# Tuning a nanobody against a Rop-like protein

The target is a Rop-like protein from Pseudomonadota: MTDEELKKLEKEVKKAKRLAGEAAMELHDLIEDRLPDAYGELMAVAQNTYEACKVWDEANQKFLAASAATA

The starting nanobody, numbered sequentially along its chain: EVQLVESGGGVVQPGRSLRLSCAASGFRISSSVMHWVRQAPGKGLEWIGNIEEGGTTNYNPSLKSLVTISRDDSTNTLYLQMNSLRAEDTAIYYCARQGYFDDDLAYWGKGTLVTVSS

Every structure and binding effect described here is a computational prediction, not a measurement.

## 1. D102→T

For the D102→T mutant, we'd expect much stronger binding than for the starting nanobody. The start has no reliable placement on the target, whereas the mutant docks with T102, in its CDR3 loop, against target K17. Threonine drops a negative charge and adds a methyl group, which may suit the hydrocarbon stem of lysine. This becomes the working design.

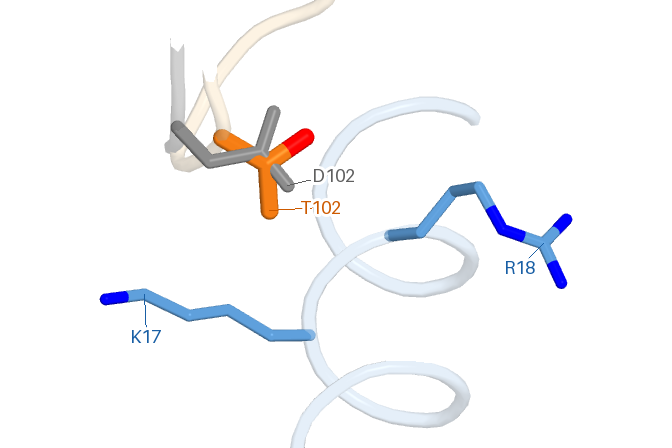
D102→T beside target K17 and R18, with the old side chain gray, the new one orange and target residues blue. Here and below, any dashes link polar atoms that lie close in one sampled model; the text counts only contacts that most of the models share.

## 2. I29→V, G54→D and G99→N

If I29→V, G54→D and G99→N are built in, the target is predicted to find the nanobody a far tighter partner. In CDR3, G99 only grazes target M25, but N99 lies against target G21 and hydrogen-bonds to the backbone of R18. Binder positions 29 and 54 make no lasting contact before or after.

Elsewhere, the backbone of binder F27 gains a hydrogen bond to target D33, while binder R28 and Y100 lose their packing against target D33 and G21, respectively. N99 looks the likeliest contributor, but its effect isn't isolated. All three substitutions join the working design.

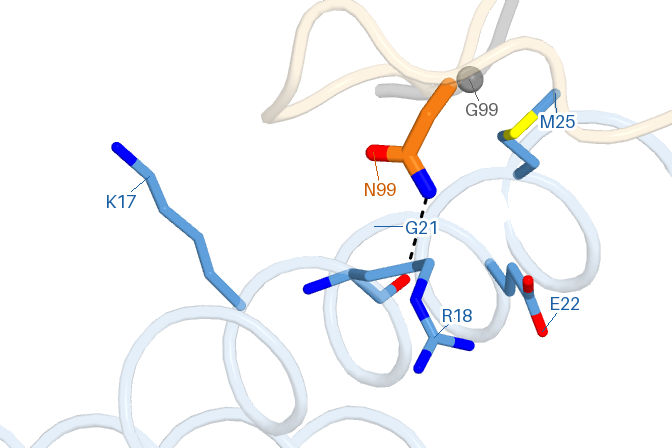
G99→N with target K17, R18, G21, E22 and M25.

## 3. G26→H, S31→M and F101→S

The prediction for G26→H, S31→M and F101→S: a large setback. Binder F101 covers target K17, A20, G21 and A24, while G26 and S31 in CDR1 only skim the surface. The mutant has no dependable docking position. Serine probably leaves the ring's patch of helix bare, though the CDR1 changes may also matter. None is kept.

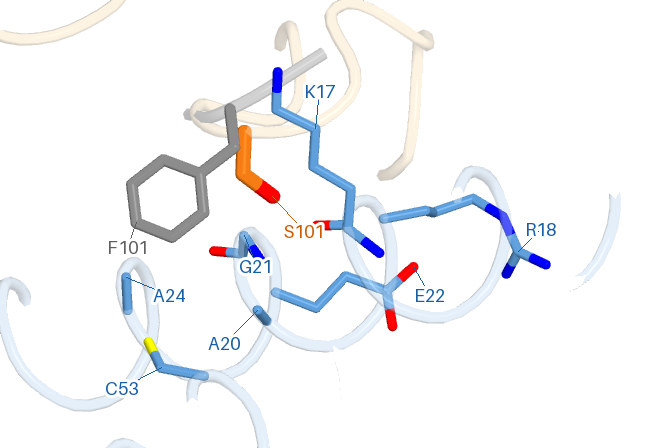
F101→S overlaid on the working design's pose, near target K17, A20, G21 and A24.

## 4. R28→K, F101→I and Y107→R

The change is R28→K with F101→I and Y107→R, and the modelled hold on the target is far looser. In the working design, R28 leans on target E32, F101 on the patch around target G21, and Y107 on target M25. The mutant cannot be placed with confidence. Losing two aromatic rings and putting a charge beside methionine could both hurt. The working design stands.

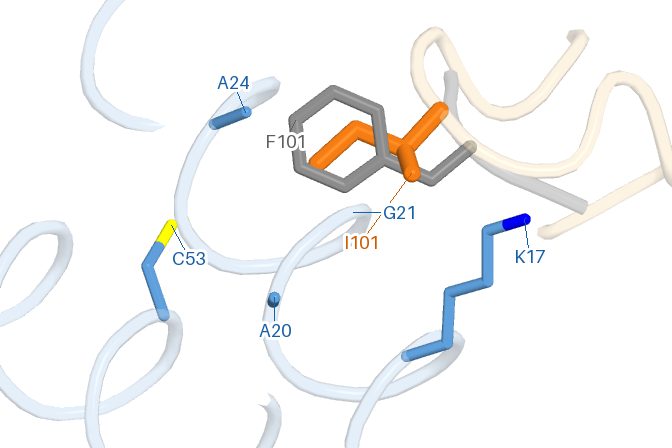
F101→I with target K17, A20, G21 and A24.

## 5. E53→K, Q98→E and T102→D

Once E53→K, Q98→E and T102→D are made, the binder is expected to grip far more loosely than the working design. Binder T102 rests against target K17 and R18, whereas D102 merely brushes K14 and R18. Binder position 53 still has no stable contact, and 98 still just reaches target M25.

Binder N99 gains a hydrogen bond to the backbone of target E22, but binder R28 stops packing against target E32. Undoing the first mutant's substitution is a plausible cause, and the set is dropped.

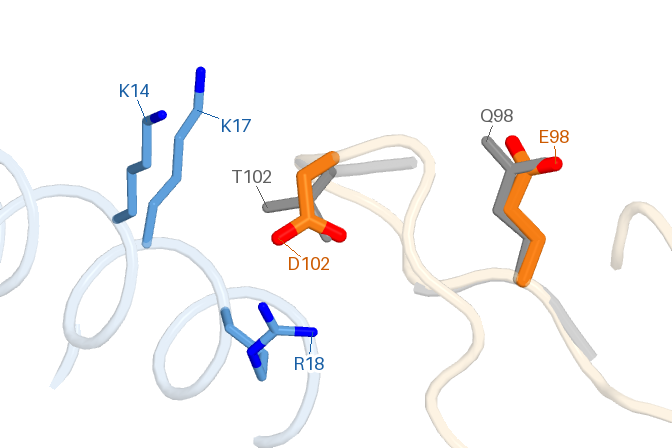
T102→D and Q98→E with target K14, K17 and R18.

## 6. Y100→I

With Y100→I, we'd expect binding to be much weaker than the working design's. Binder Y100 sits against target A24, M25 and H28, and also hydrogen-bonds to that histidine. With isoleucine, no clear binding mode emerges. Its shorter, branched side chain has neither ring nor hydroxyl, suggesting that hydrophobicity alone is not enough here. Y100 stays.

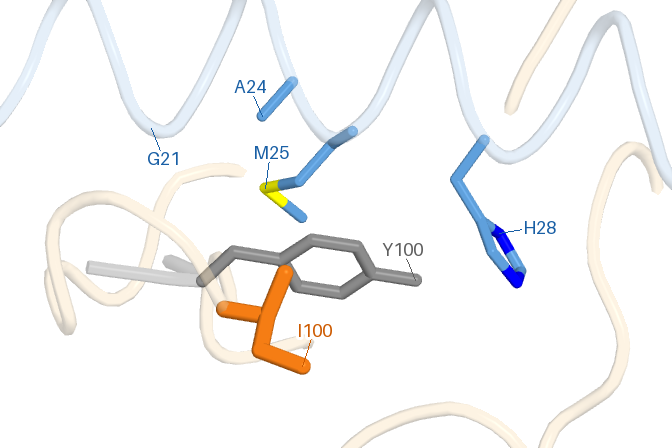
Y100→I overlaid on the working design's pose, near target G21, A24, M25 and H28.

## 7. N99→S

Put N99→S into the binder, and the target is predicted to find it a far looser partner. Asparagine reaches the backbone of target R18 and lies over G21, while the serine mutant has no reliable placement. Serine can form hydrogen bonds too, but may be too short to do both jobs. N99 is retained.

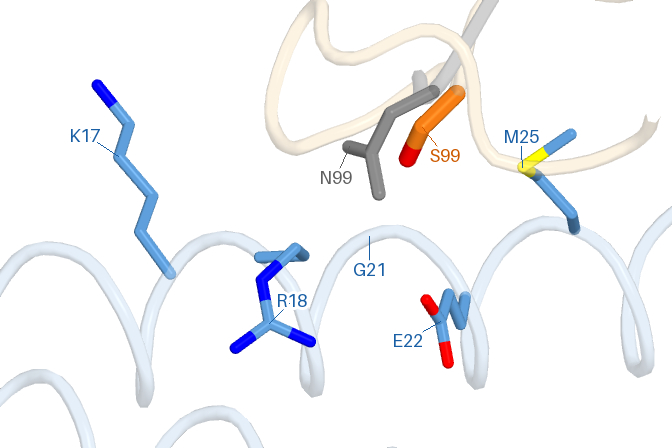
N99→S overlaid on the working design's pose, near target R18, G21 and E22.

## 8. N99→W

In short, N99→W is a large predicted setback. The mutant no longer docks convincingly. Tryptophan offers plenty of surface, but its rigid double ring probably cannot fit where asparagine meets target R18 and G21. The working design is unchanged.

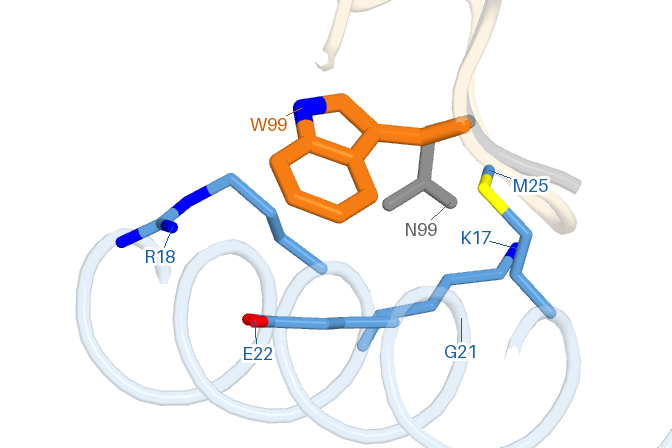
N99→W with target R18, G21, E22 and M25.

## 9. N99→V

The substitution is N99→V, and the computed hold is looser, though the drop is smaller than with serine or tryptophan. Valine nestles against target R18, G21, E22 and M25, but its side chain cannot hydrogen-bond to the R18 backbone. Binder Y100 gains contact with target G21, while binder A106 loses its packing against target M25. Compact nonpolar packing seems to replace only part of what asparagine offers, so N99 stays.

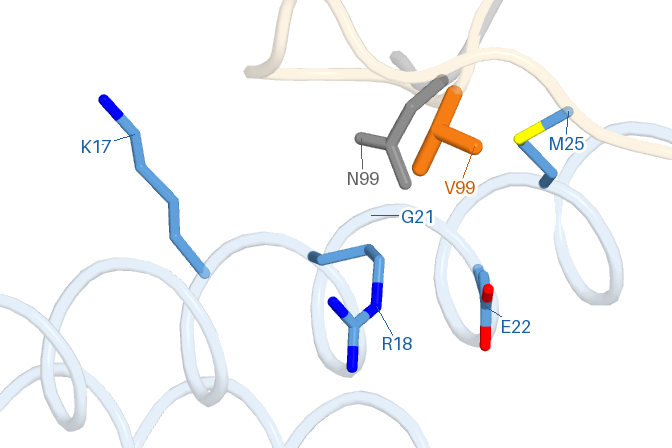
N99→V with target R18, G21, E22 and M25.

## 10. F27→N, Y100→L and F101→L

After F27→N, Y100→L and F101→L, the binder's predicted grip is much looser than the working design's. Three aromatic residues go at once, and no trustworthy pose remains. Binder F27 bonds to target D33 through its backbone, which asparagine could in principle also do. That casts more suspicion on the two leucines, which replace rings covering the target helix from K17 to H28. All three are discarded.

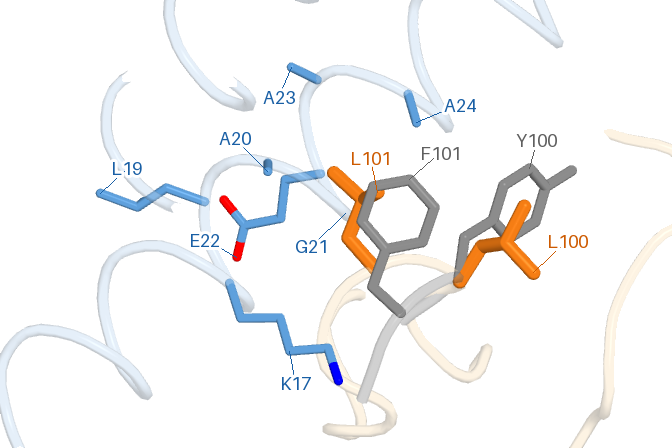
Y100→L and F101→L overlaid on the working design's pose, near target K17, A20, G21 and A24.

## 11. S31→M, F101→L and D104→S

For the mutant with S31→M, F101→L and D104→S, we'd expect far weaker binding. In the working design, S31 grazes target H28 and E32, and D104 lies against target R18, where its negative charge is plausibly welcome. The mutant loses both that charge and the F101 ring, and its placement is uncertain. The effects can't be separated, and nothing carries forward.

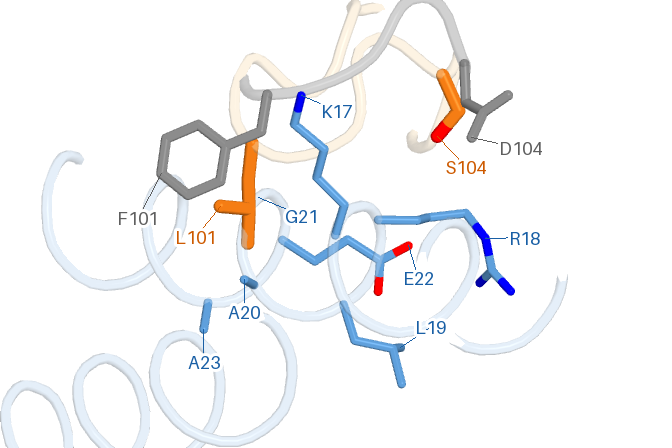
F101→L and D104→S overlaid on the working design's pose, near target K17, R18, A20 and G21.

## 12. V29→L, E53→K and T102→D

With V29→L, E53→K and T102→D engineered in, the nanobody is modelled as a much looser partner. Binder positions 29 and 53 remain without steady contacts. At 102, threonine's packing against target K17 and R18 fades to a glancing touch, although binder N99 gains a hydrogen bond to the backbone of target E22. This echoes mutant 5 and again points toward aspartate, though both mutants also carry E53→K. The working design stands.

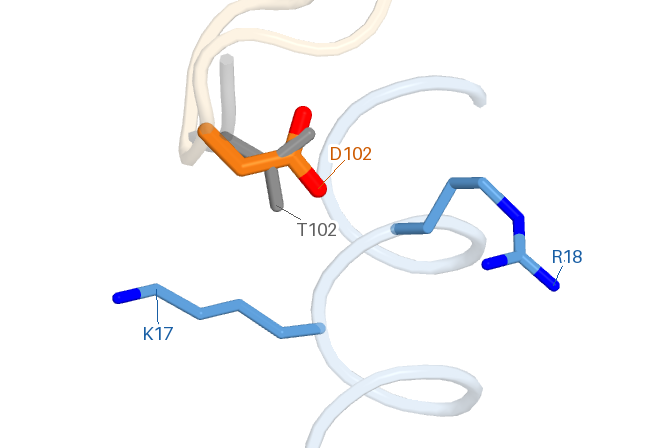
T102→D with target K17 and R18.

## 13. N99→Y

The computed verdict on N99→Y: a major setback. Tyrosine lies against target R18, E22 and M25, but gives up asparagine's hydrogen bond and its contact with G21. Binder Y100 picks up target G21 instead. The ring apparently spreads over the neighbouring residues without reproducing the close fit to the backbone, and it is not kept.

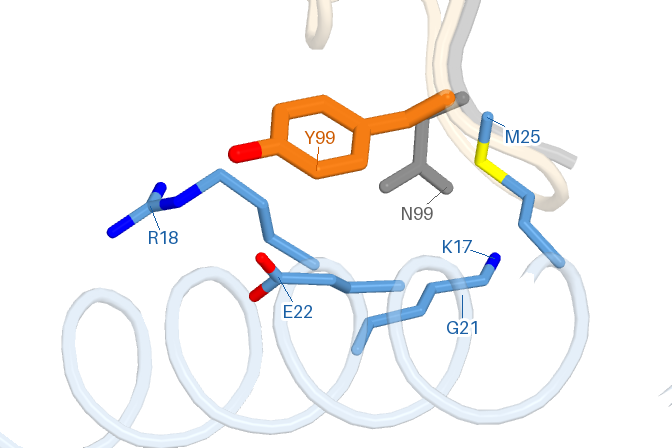
N99→Y with target R18, G21, E22 and M25.

## 14. N99→E

Here the change is N99→E, and the predicted effect is a far looser hold. Asparagine's contacts with target R18 and G21 give way to an unresolved binding mode. Charged glutamate cannot donate a hydrogen bond to a backbone carbonyl, and nearby target E22 may repel it. N99 remains.

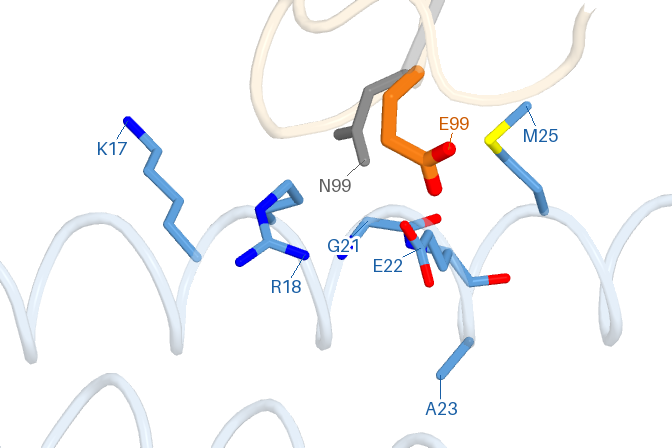
N99→E overlaid on the working design's pose, near target R18, G21 and E22.

## 15. F101→I

Once F101→I is made alone, the binder is expected to grip much more loosely than the working design. It has no convincing pose, so this part of mutant 4 is damaging by itself. Target A20, G21 and A24 are small, and likely form a shallow floor beside K17 that suits a flat ring better than a branched chain. F101 stays.

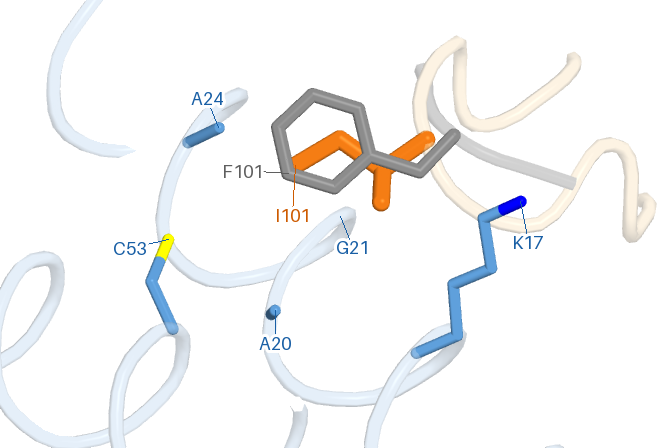
F101→I overlaid on the working design's pose, near target K17, A20, G21 and A24.

## 16. S31→H, F101→Y and T102→D

With S31→H, F101→Y and T102→D together, we'd expect binding to be far weaker. The mutant cannot be docked reliably. It enlarges a residue at the interface's edge, adds a hydroxyl to the ring on the target's alanine-rich patch, and removes the threonine that meets target K17 and R18. Since aspartate at 102 is already suspect, this says little about tyrosine alone. The set is dropped.

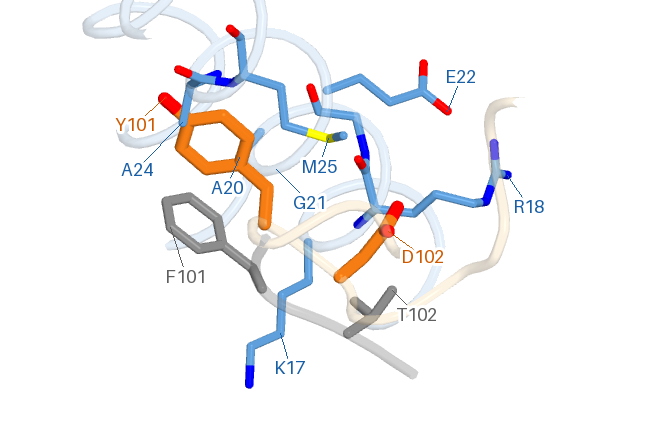
F101→Y and T102→D overlaid on the working design's pose, near target K17, R18, A20, G21 and A24.

## 17. N99→Q

If N99→Q is introduced, the target is predicted to find the binder a much looser partner. Yet glutamine keeps the hydrogen bond to the backbone of target R18 and the contact with G21, while adding packing against R18 and a bond to the E22 backbone. The contacts don't explain the loss, though the longer side chain may be costlier to hold in place. N99 is kept.

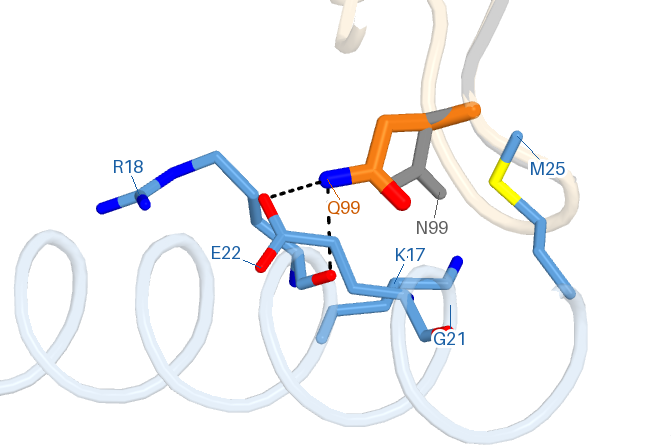
N99→Q with target R18, G21, E22 and M25.

## 18. G26→N

The prediction for G26→N comes out as a large setback. Binder G26 lightly touches target D29 and D33, while N26 brushes only D29, and binder R28 loses its packing against target E32. These modest shifts hardly account for the size of the drop. Glycine may permit a CDR1 shape that asparagine disturbs, and it stays.

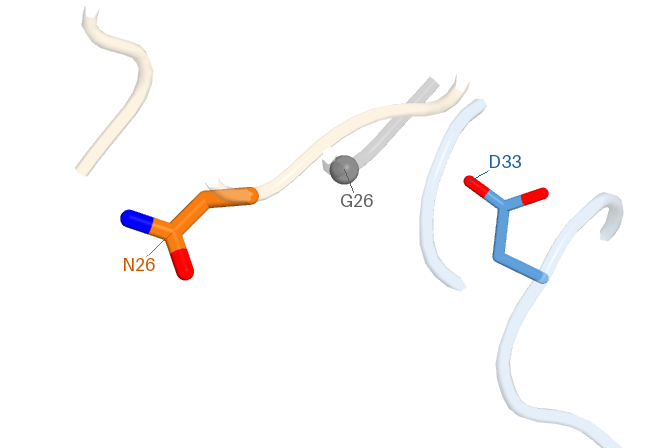
G26→N with target D33.

## What this target wants from a binder

The best design overall is mutant 2, which carries I29→V, G54→D, G99→N and D102→T and is predicted to bind far better than the start.

Its sequence: EVQLVESGGGVVQPGRSLRLSCAASGFRVSSSVMHWVRQAPGKGLEWIGNIEEDGTTNYNPSLKSLVTISRDDSTNTLYLQMNSLRAEDTAIYYCARQNYFTDDLAYWGKGTLVTVSS

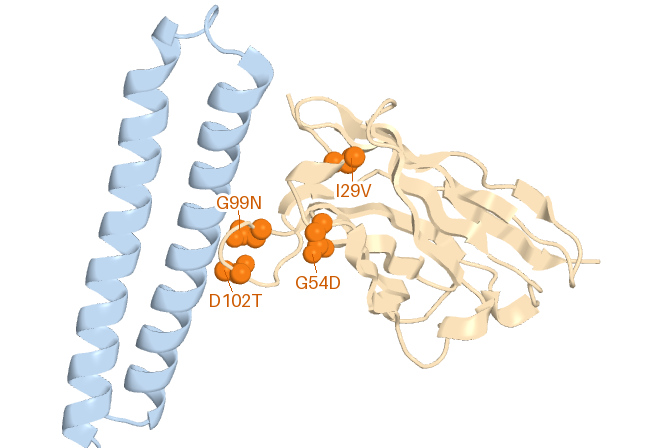
The final complex, with the target pale blue, the binder pale orange and side chains that differ from the start as orange spheres.

The predictions favor a CDR3 that lies along the target's helix, with binder positions 99 to 102 at its core. Position 99 does best with asparagine, whose short amide reaches the backbone of target R18 beside G21. Position 100 favors tyrosine, which both packs and hydrogen-bonds at target H28. Position 101 favors a flat phenylalanine ring over target A20, G21 and A24, and 102 a small, neutral threonine against target K17 and R18.

Around that core, binder R97 forms a salt bridge with target D29 and joins binder A106 and Y107 around target M25. Binder D104 meets target R18, while F27 and R28 in CDR1 engage target D33 and E32. None of these supporting residues is tested alone, so their individual worth is less certain.

The predictions argue against trading the rings at 100 and 101 for isoleucine, resizing or charging the side chain at 99, and replacing G26 with asparagine. They also disfavor aspartate at 102, despite its positively charged neighbours on the target. On this surface, a close fit appears to count for more than an opposite charge or an extra hydrogen bond.